An aspartate lies at the edge of a hydrophobic groove on the RiboL-PSP-HEPN domain-containing protein from Mycobacteriaceae, offering a binder negative charge right beside nonpolar surface. This protein was the target for a 73-residue minibinder. All structures and outcomes here were computed, so experiments might show different effects on binding.

Target sequence: MTACAPDPDIVQAVFDDHAAIVAHLQNAGELSYSTTLESTFPKVMLLAAASNLEEQIKAAVIAFVRKTAGDSEEVVNFLRNKAIERQYHTFFQWDGKNANQFFSLFGENFKKRMKEIVDADPELRQSIRDFLDLGNARNSLVHGDYAAAAMDKSALDVLSQYHSACVFVRRLEATFSACAAER

Starting binder: DDDDKKDEARQIYFRFLMRVLRRILRFLRHHGDEEMLDRFTRFMRRVIRFFFSLFGDDDDDDEDFEEFMRDLF

Co-folded model of the target and the binder:
């Protein structure tokens, strides 16, 4: 299971629900409705994947802060409001090949630790590339002519990259948990 | 300016997407398999929430989304 959370994966559910809805419309002879829905769906999938990954990364950082900040809700809320909720898109070099900019936010020891983990794990390196590529594609879609923008990724391509990107999220969560436990 | 053009482009796409979704919803209500209508409604809600999450102000996103959904249904 490559899902990012213990609950059913929302991005996978959107993909599966779309497939079921299209099949239903086609079986009912409503080919115009099914074709029109399919024409919009790759952009929907990109937005769903990017939104879900953003929420997961923010949740991972918030959970790490909460584990290390003790009972200080004011500190957690200050960091959430000033450093996390509106800053996500500054965390990464989206057109780059690594997440070193993000790792450095947590200090040089953490960056060094993550670089060693990434250097030893080709799957994780690919996961980070897929994560960055989805974010870069989302940024291009959002900042360009959204209505006219052509997708060079199919909905299935997006789903595959999303599941790959979840490997990075899971490893990040595990490393944060290890760091918190060592305190 | 560039922010106004981006907002206009997003609204045009969102209006197109909503037109597609409303037509499918109407079809399912009139010819409806109740299971498929529930599934489509859940799909529709998730898609709309993703748009609000990506383009909305974080302070008001959940409230604005719920207000929009109430008006839609």
């Amino acid at each position: 299971m490559t899902a990012c959370a213990p609950d059913p994966d929302i991005v996978q559910a959107v993909f599966d629900d779309h497939a079921a809805i299209v099949a239903h419309l086609q079986n009912a002879g409503e080919l115009s409705y099914s074709t029109t829905l399919e024409s919009t769906f790759p952009k929907v999938m990109l937005l769903a994947a990017a939104s879900n990954l953003e929420e997961q990364i923010k949740a991972a950082v918030i959970a790490f802060v909460r584990k290390t900040a003790g009972d200080s809700e004011e500190v957690v809320n200050f960091l959430r409001n000033k450093a996390i909720e509106r800053q996500y898109h500054t965390f990464f070099q989206w057109d780059g090949k690594n997440a070193n900019q993000f790792f450095s936010l947590f200090g040089e020891n953490f960056k060094k630790r993550m670089k060693e983990i990434v250097d030893a794990d080709p799957e994780l390196r690919q996961s980070i590339r897929d994560f960055l590529d989805l974010g870069n594609a989302r940024n291009s879609l959002v900042h360009g002519d959204y209505a006219a923008a052509a997708m060079d990724k199919s909905a299935l391509d997006v789903l595959s990259q999303y599941h790959s990107a979840c490997v990075f999220v899971r490893r990040l969560e595990a490393t944060f948990s290890a760091c918190a436990a060592e305190r | 300016d560039d922010d106004d053009k981006k907002d206009e482009a997003r609204q045009i796409y969102f209006r197109f997407l909503m037109r597609v979704l409303r037509r499918i919803l109407r079809f399912l209500r009139h010819h409806g398999d109740e299971e498929m209508l529930d599934r489509f409604t859940r799909f529709m809600r998730r898609v709309i929430r993703f748009f609000f999450s990506l383009f909305g102000d974080d302070d008001d996103d959940d409230e604005d989304f719920e207000e929009f959904m109430r008006d839609l249904f």

In the starting model, binder Arg39, Arg42 and Arg46 formed salt bridges with that aspartate, target Asp17. They projected from the binder's second helix, which ran along the groove, while its first helix lay against target residues including Tyr33, Thr36 and Thr40. This binder was the first parent sequence, the best so far against which each new design was compared.

## Design 1: position 36

With M36S, the modelled interface deteriorated sharply. Binder Met36, in the second helix, had rested against target Ile21 and His24, whereas the serine variant could not be placed reliably on the target. Serine is short and polar, and probably left uncovered a surface that the long, flexible methionine had shielded.

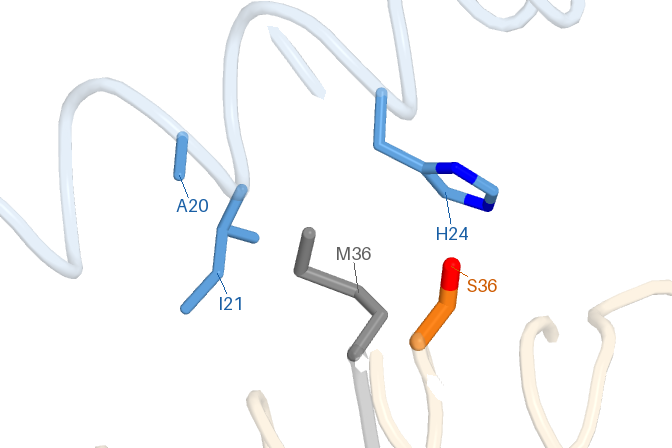
M36S beside target Ala20, Ile21 and His24, with the old side chain in gray, the new one in orange and target residues in blue. These views use one predicted model apiece and draw its polar contacts as dashes; a bond that most other predictions lack is treated as absent in the text.

## Design 2: positions 39 and 57

R39H+D57N caused a large deterioration in the modelled interface, leaving its geometry uncertain. Binder Arg39 had lain along target Asp17 and Ala20 and paired with the aspartate's charge, while binder Asp57, in a loop, only grazed target Arg86. Histidine is shorter than arginine and mostly neutral, making a lost salt bridge a plausible cause, although neither change was tested alone.

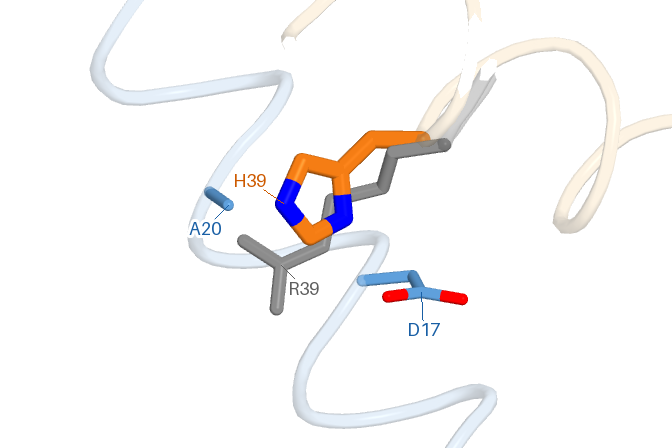
R39H near target Asp17 and Ala20.

## Design 3: positions 39 and 43

Under R39H+F43N, the modelled interface deteriorated severely, and no dependable binding arrangement emerged. Binder Phe43 had occupied the groove among target Val14, Asp17, His18, Ile21 and Phe41. A small polar asparagine would be expected to fill that space poorly, but its effect could not be separated from the loss of Arg39.

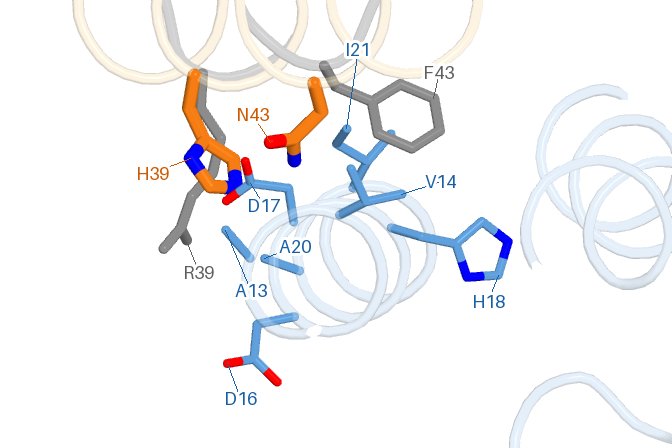
F43N+R39H, laid onto the parent's pose, near target Val14, Asp17, His18 and Ile21.

## Design 4: positions 16 and 50

The modelled interface deteriorated with F16I+F50W. Binder Phe16, in the first helix, had touched target Thr40, and binder Phe50, in the second, had met Ala48 and Ser51. Isoleucine offers less reach and tryptophan demands more room. Either might have spoiled the fit, but the variant's placement was too uncertain to tell.

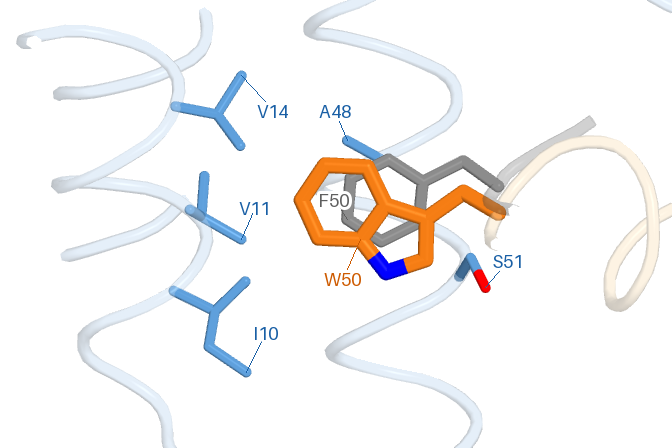
F50W near target Val14, Ala48 and Ser51.

## Design 5: positions 53 and 57

S53Y+D57E left the modelled interface about as good as before. Binder Ser53, late in the second helix, had hydrogen-bonded to target Ser51, and the tyrosine found no stable partner in this model. Binder Glu57 made a backbone hydrogen bond with target Arg86, while binder Arg23 lost touch with target Tyr33. Gains and losses may have cancelled, and the parent sequence was kept.

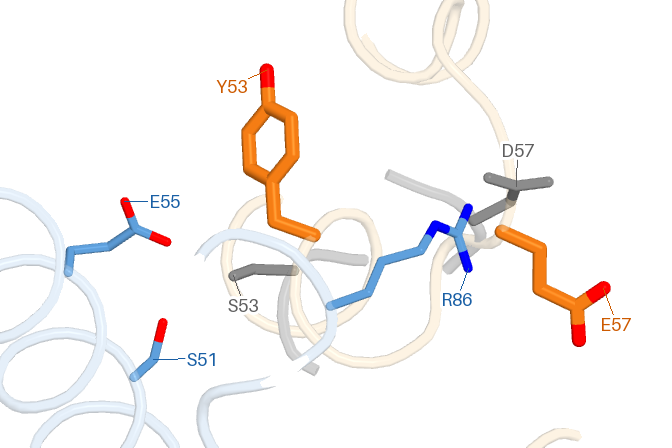
S53Y+D57E near target Ser51, Glu55 and Arg86.

## Design 6: position 27

After F27A, the modelled interface held roughly steady. Binder Phe27, in the first helix, had spread across target Leu25, Ala28, Glu30 and Tyr33, of which alanine reached only Tyr33. Elsewhere, binder His31 gained a hydrogen bond to target His24, and binder Phe50 met target Val14. Either these compensated or the ring contributed less than its broad footprint suggested. The change was not retained.

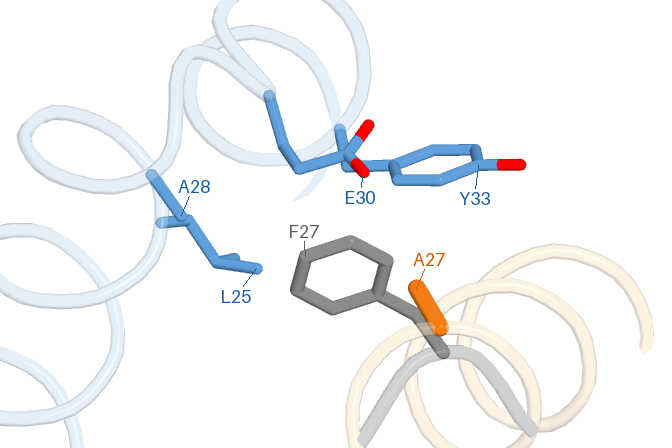
F27A beside target Leu25, Ala28, Glu30 and Tyr33.

## Design 7: position 58

D58T made no appreciable difference to the modelled interface. Binder Asp58, in the loop after the second helix, had only brushed target Arg86, and threonine made no lasting contact. So loose an association of charges apparently mattered little, and the starting binder remained the parent sequence.

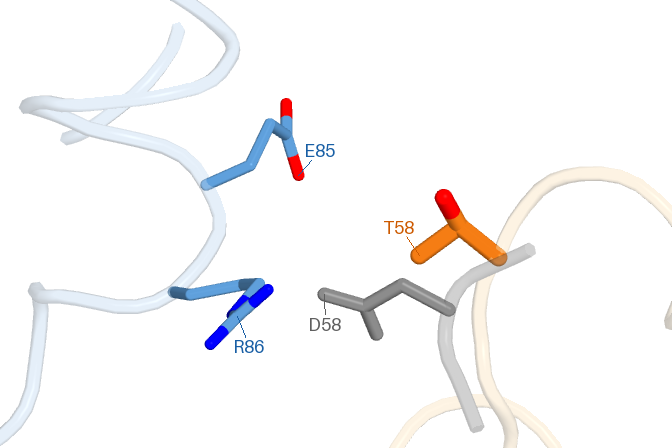
D58T near target Glu85 and Arg86.

## Design 8: positions 24 and 40

A steep deterioration of the modelled interface followed I24F+F40I. Binder Ile24, in the first helix, had nestled against target Leu25, Tyr33 and Leu37, and binder Phe40, in the second, against Ile21. The variant had no well-defined position on the target. Because the exchange preserved overall composition, the result suggested that shape mattered at one or both sites, beyond hydrophobicity alone.

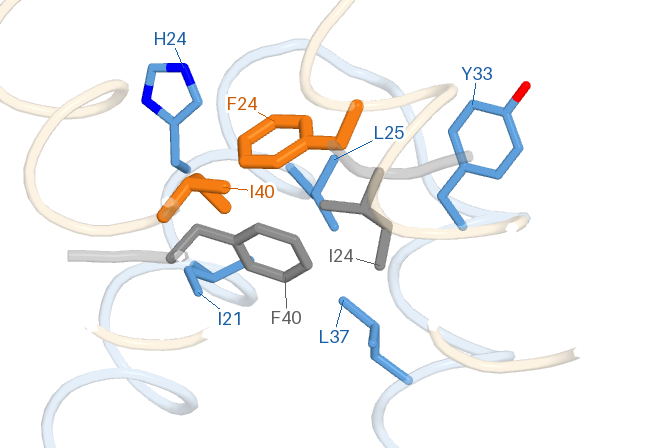
I24F+F40I among target Ile21, Leu25, Tyr33 and Leu37.

## Design 9: positions 23 and 54

With R23G+L54H, the modelled interface improved. Binder Leu54, near the end of the second helix, had contacted target Leu47 and Ser51. Histidine kept those neighbors, added Ala50 and Arg138, and hydrogen-bonded to both Arg138 and the backbone of Leu47. Binder Phe50 also reached target Val14, while glycine at first-helix position 23 gave up most of the arginine's contact with target Tyr33.

A ring that can both pack and hydrogen-bond seemed well suited to this partly polar pocket, though the glycine's share was not isolated. Both changes entered the parent sequence.

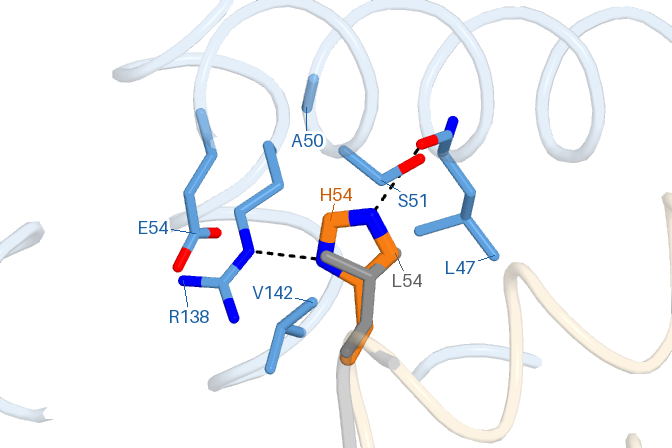
L54H among target Leu47, Ala50, Ser51 and Arg138.

## Design 10: positions 16 and 55

F16H+F55V made the modelled interface deteriorate. Binder Phe16 lay against target Thr36 in the new parent, and histidine scarcely reached it. Binder Phe55 had covered target Val142 and Tyr146, but valine held neither. Binder Phe51 also lost target Tyr146, and binder His54 lost its bond to the Leu47 backbone. Reduced nonpolar coverage probably outweighed a hydrogen bond gained between binder Tyr13 and the backbone of target Thr40.

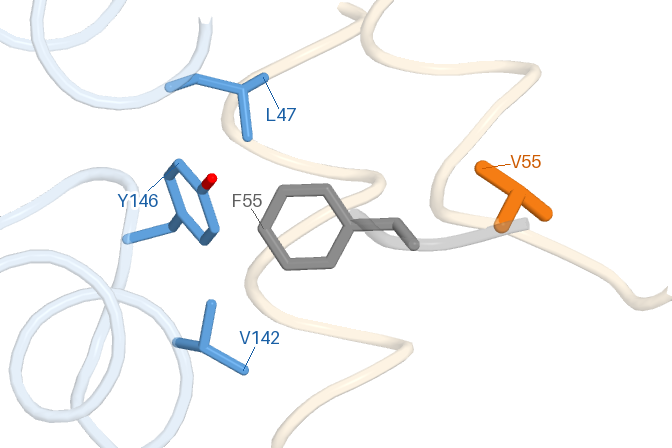
F55V beside target Leu47, Val142 and Tyr146.

## Design 11: positions 33 and 54

The modelled interface deteriorated under D33P+H54V. Proline in the binder's loop touched target His24, just as Asp33 had. Binder Val54 still met target Leu47 and Arg138, with a backbone hydrogen bond to the latter, but lost Ala50, Ser51 and the bond to Leu47. Despite some new contacts elsewhere, binder Tyr13 and Phe51 both parted from target Tyr146. This was consistent with a preference for histidine at 54, although proline's stiffening of the loop could also have contributed.

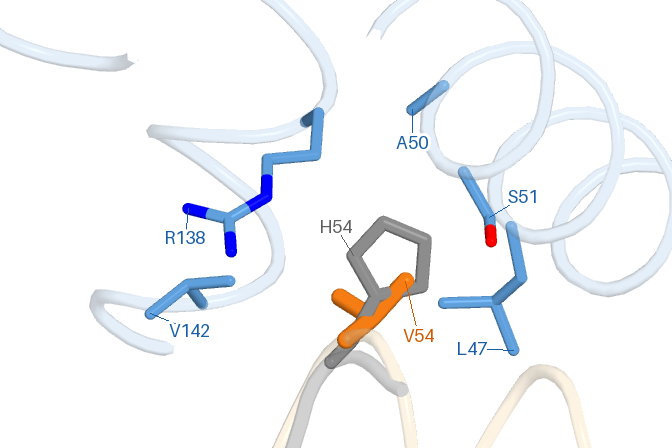
H54V among target Leu47, Ala50, Ser51 and Arg138.

## Design 12: position 53

S53Y, made alone, improved the modelled interface. Binder Ser53 had only slight contact with target Ser51 in this parent. Tyrosine lay against target Ser51, Glu54 and Glu55 and hydrogen-bonded to the glutamates, its ring apparently supplying the reach that serine lacked.

The same change had brought no net gain in design 5, where it came with D57E and without R23G+L54H. Its value therefore seemed to depend on the surrounding sequence, perhaps on the adjacent His54. Tyr53 joined the parent sequence.

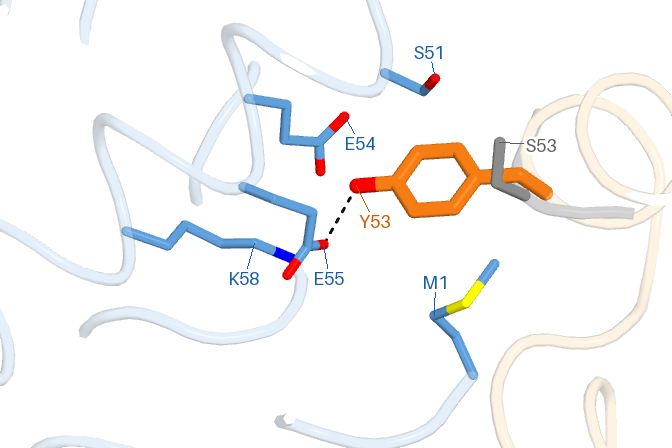
S53Y beside target Ser51, Glu54 and Glu55.

## Design 13: an amide at position 53

Y53N led the modelled interface to deteriorate. The binder's asparagine only skimmed target Ser51 and lost the tyrosine's bonds to Glu54 and Glu55. Binder Phe50 and His54 picked up contacts with target Ser51, while binder Leu17 lost target Thr40. Like serine, asparagine can hydrogen-bond but was probably too short to engage the glutamates.

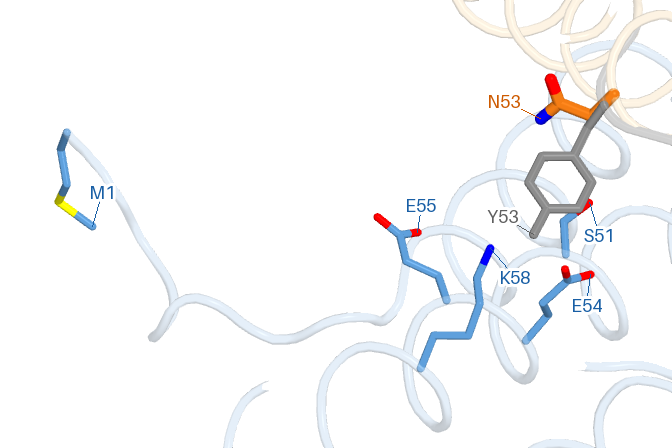
Y53N near target Ser51, Glu54 and Glu55.

## Design 14: a charge at position 53

With Y53R, the modelled interface deteriorated. Although a positive charge might seem a natural partner for glutamates, the binder's arginine made only glancing contact with target Ser51 and Glu55, and binder His54 lost target Val142. Length and charge apparently could not replace a rigid ring that packed while presenting a hydroxyl.

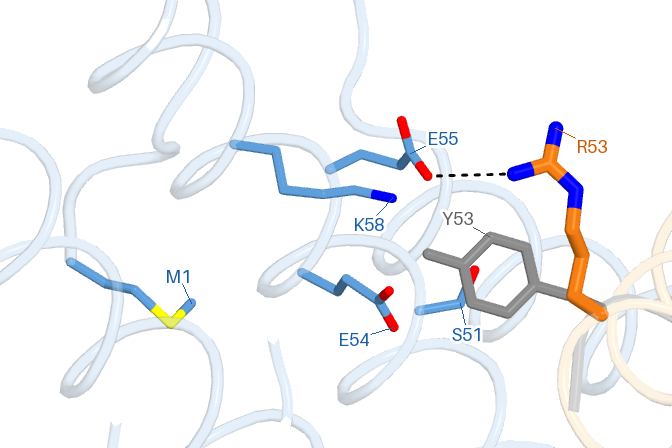
Y53R near target Ser51, Glu54 and Glu55.

## Design 15: position 27 revisited

The modelled interface was essentially unchanged by F27Y. Binder Phe27 had touched target Leu25, Ala28 and Glu30, and tyrosine kept all but Ala28. Binder Gly23 gained a backbone hydrogen bond with target Tyr33. Together with the alanine result, this suggested a tolerant position, and phenylalanine stayed.

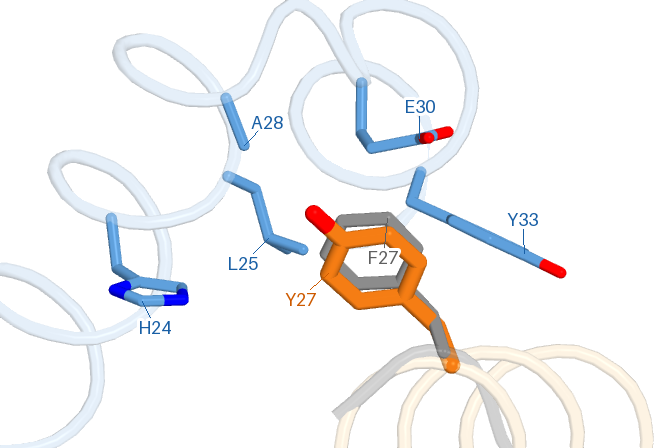
F27Y beside target Leu25, Ala28 and Glu30.

## Design 16: positions 17 and 43

L17I+F43I brought a large deterioration of the modelled interface, with no trustworthy placement of the binder. Binder Leu17, in the first helix, had contacted target Thr40, and binder Phe43 had filled the groove lined by Val14, His18, Ile21, Leu37 and Phe41. Isoleucine probably could not fill the ring's space, though its branching near the backbone may also have disturbed either helix.

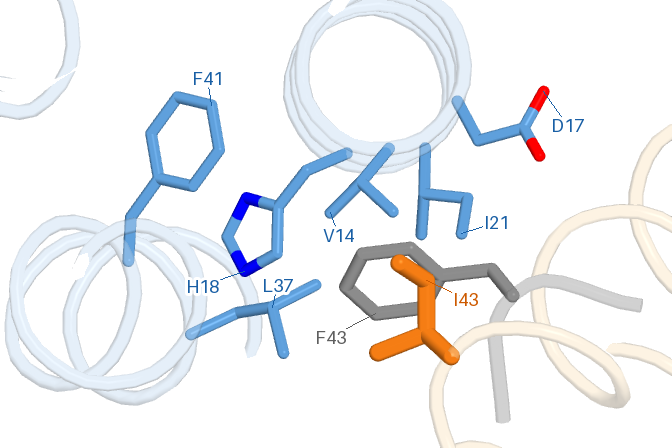
F43I among target Val14, His18, Ile21, Leu37 and Phe41.

## What the target wants

The best binder was design 12, carrying R23G+S53Y+L54H. Its modelled interface was greatly improved over the start and was predicted with confidence.

Final binder: DDDDKKDEARQIYFRFLMRVLRGILRFLRHHGDEEMLDRFTRFMRRVIRFFFYHFGDDDDDDEDFEEFMRDLF

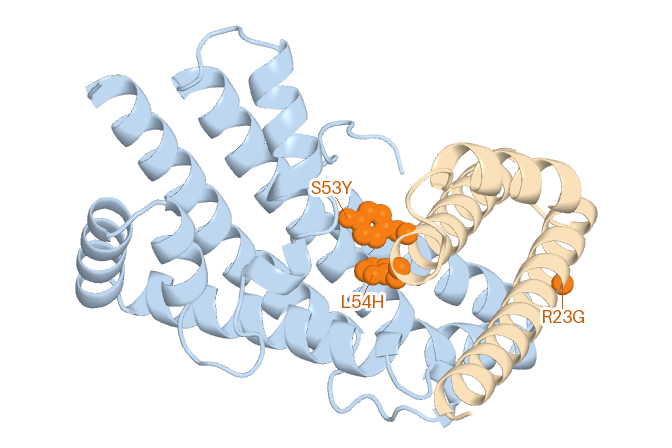
The final complex, with the target in pale blue, the binder in pale orange and side chains that differ from the start as orange spheres.

The predictions favored a second helix that matched nonpolar and polar patches along the target. On the binder, that meant a long hydrophobic Met36 over target Ile21 and His24, an aromatic Phe43 in the groove, and arginines at 39, 42 and 46 facing target Asp17. Farther along, they favored binder Tyr53 against target Glu54 and Glu55, beside His54 bonding to target Arg138 and the Leu47 backbone. Binder Phe16, Leu17, Ile24, Phe40, Phe50 and Phe55 supplied further packing and appeared worth preserving. The evidence was most direct for positions 36 and 53, since the others were changed only in pairs or, for Arg42 and Arg46, not at all.

Binder positions 27 and 58 tolerated the changes tried. The predictions argued against serine at 36, asparagine or arginine in place of Tyr53, and combinations that removed Arg39 or reshaped the hydrophobic side chains facing the target, even when the replacements were themselves hydrophobic.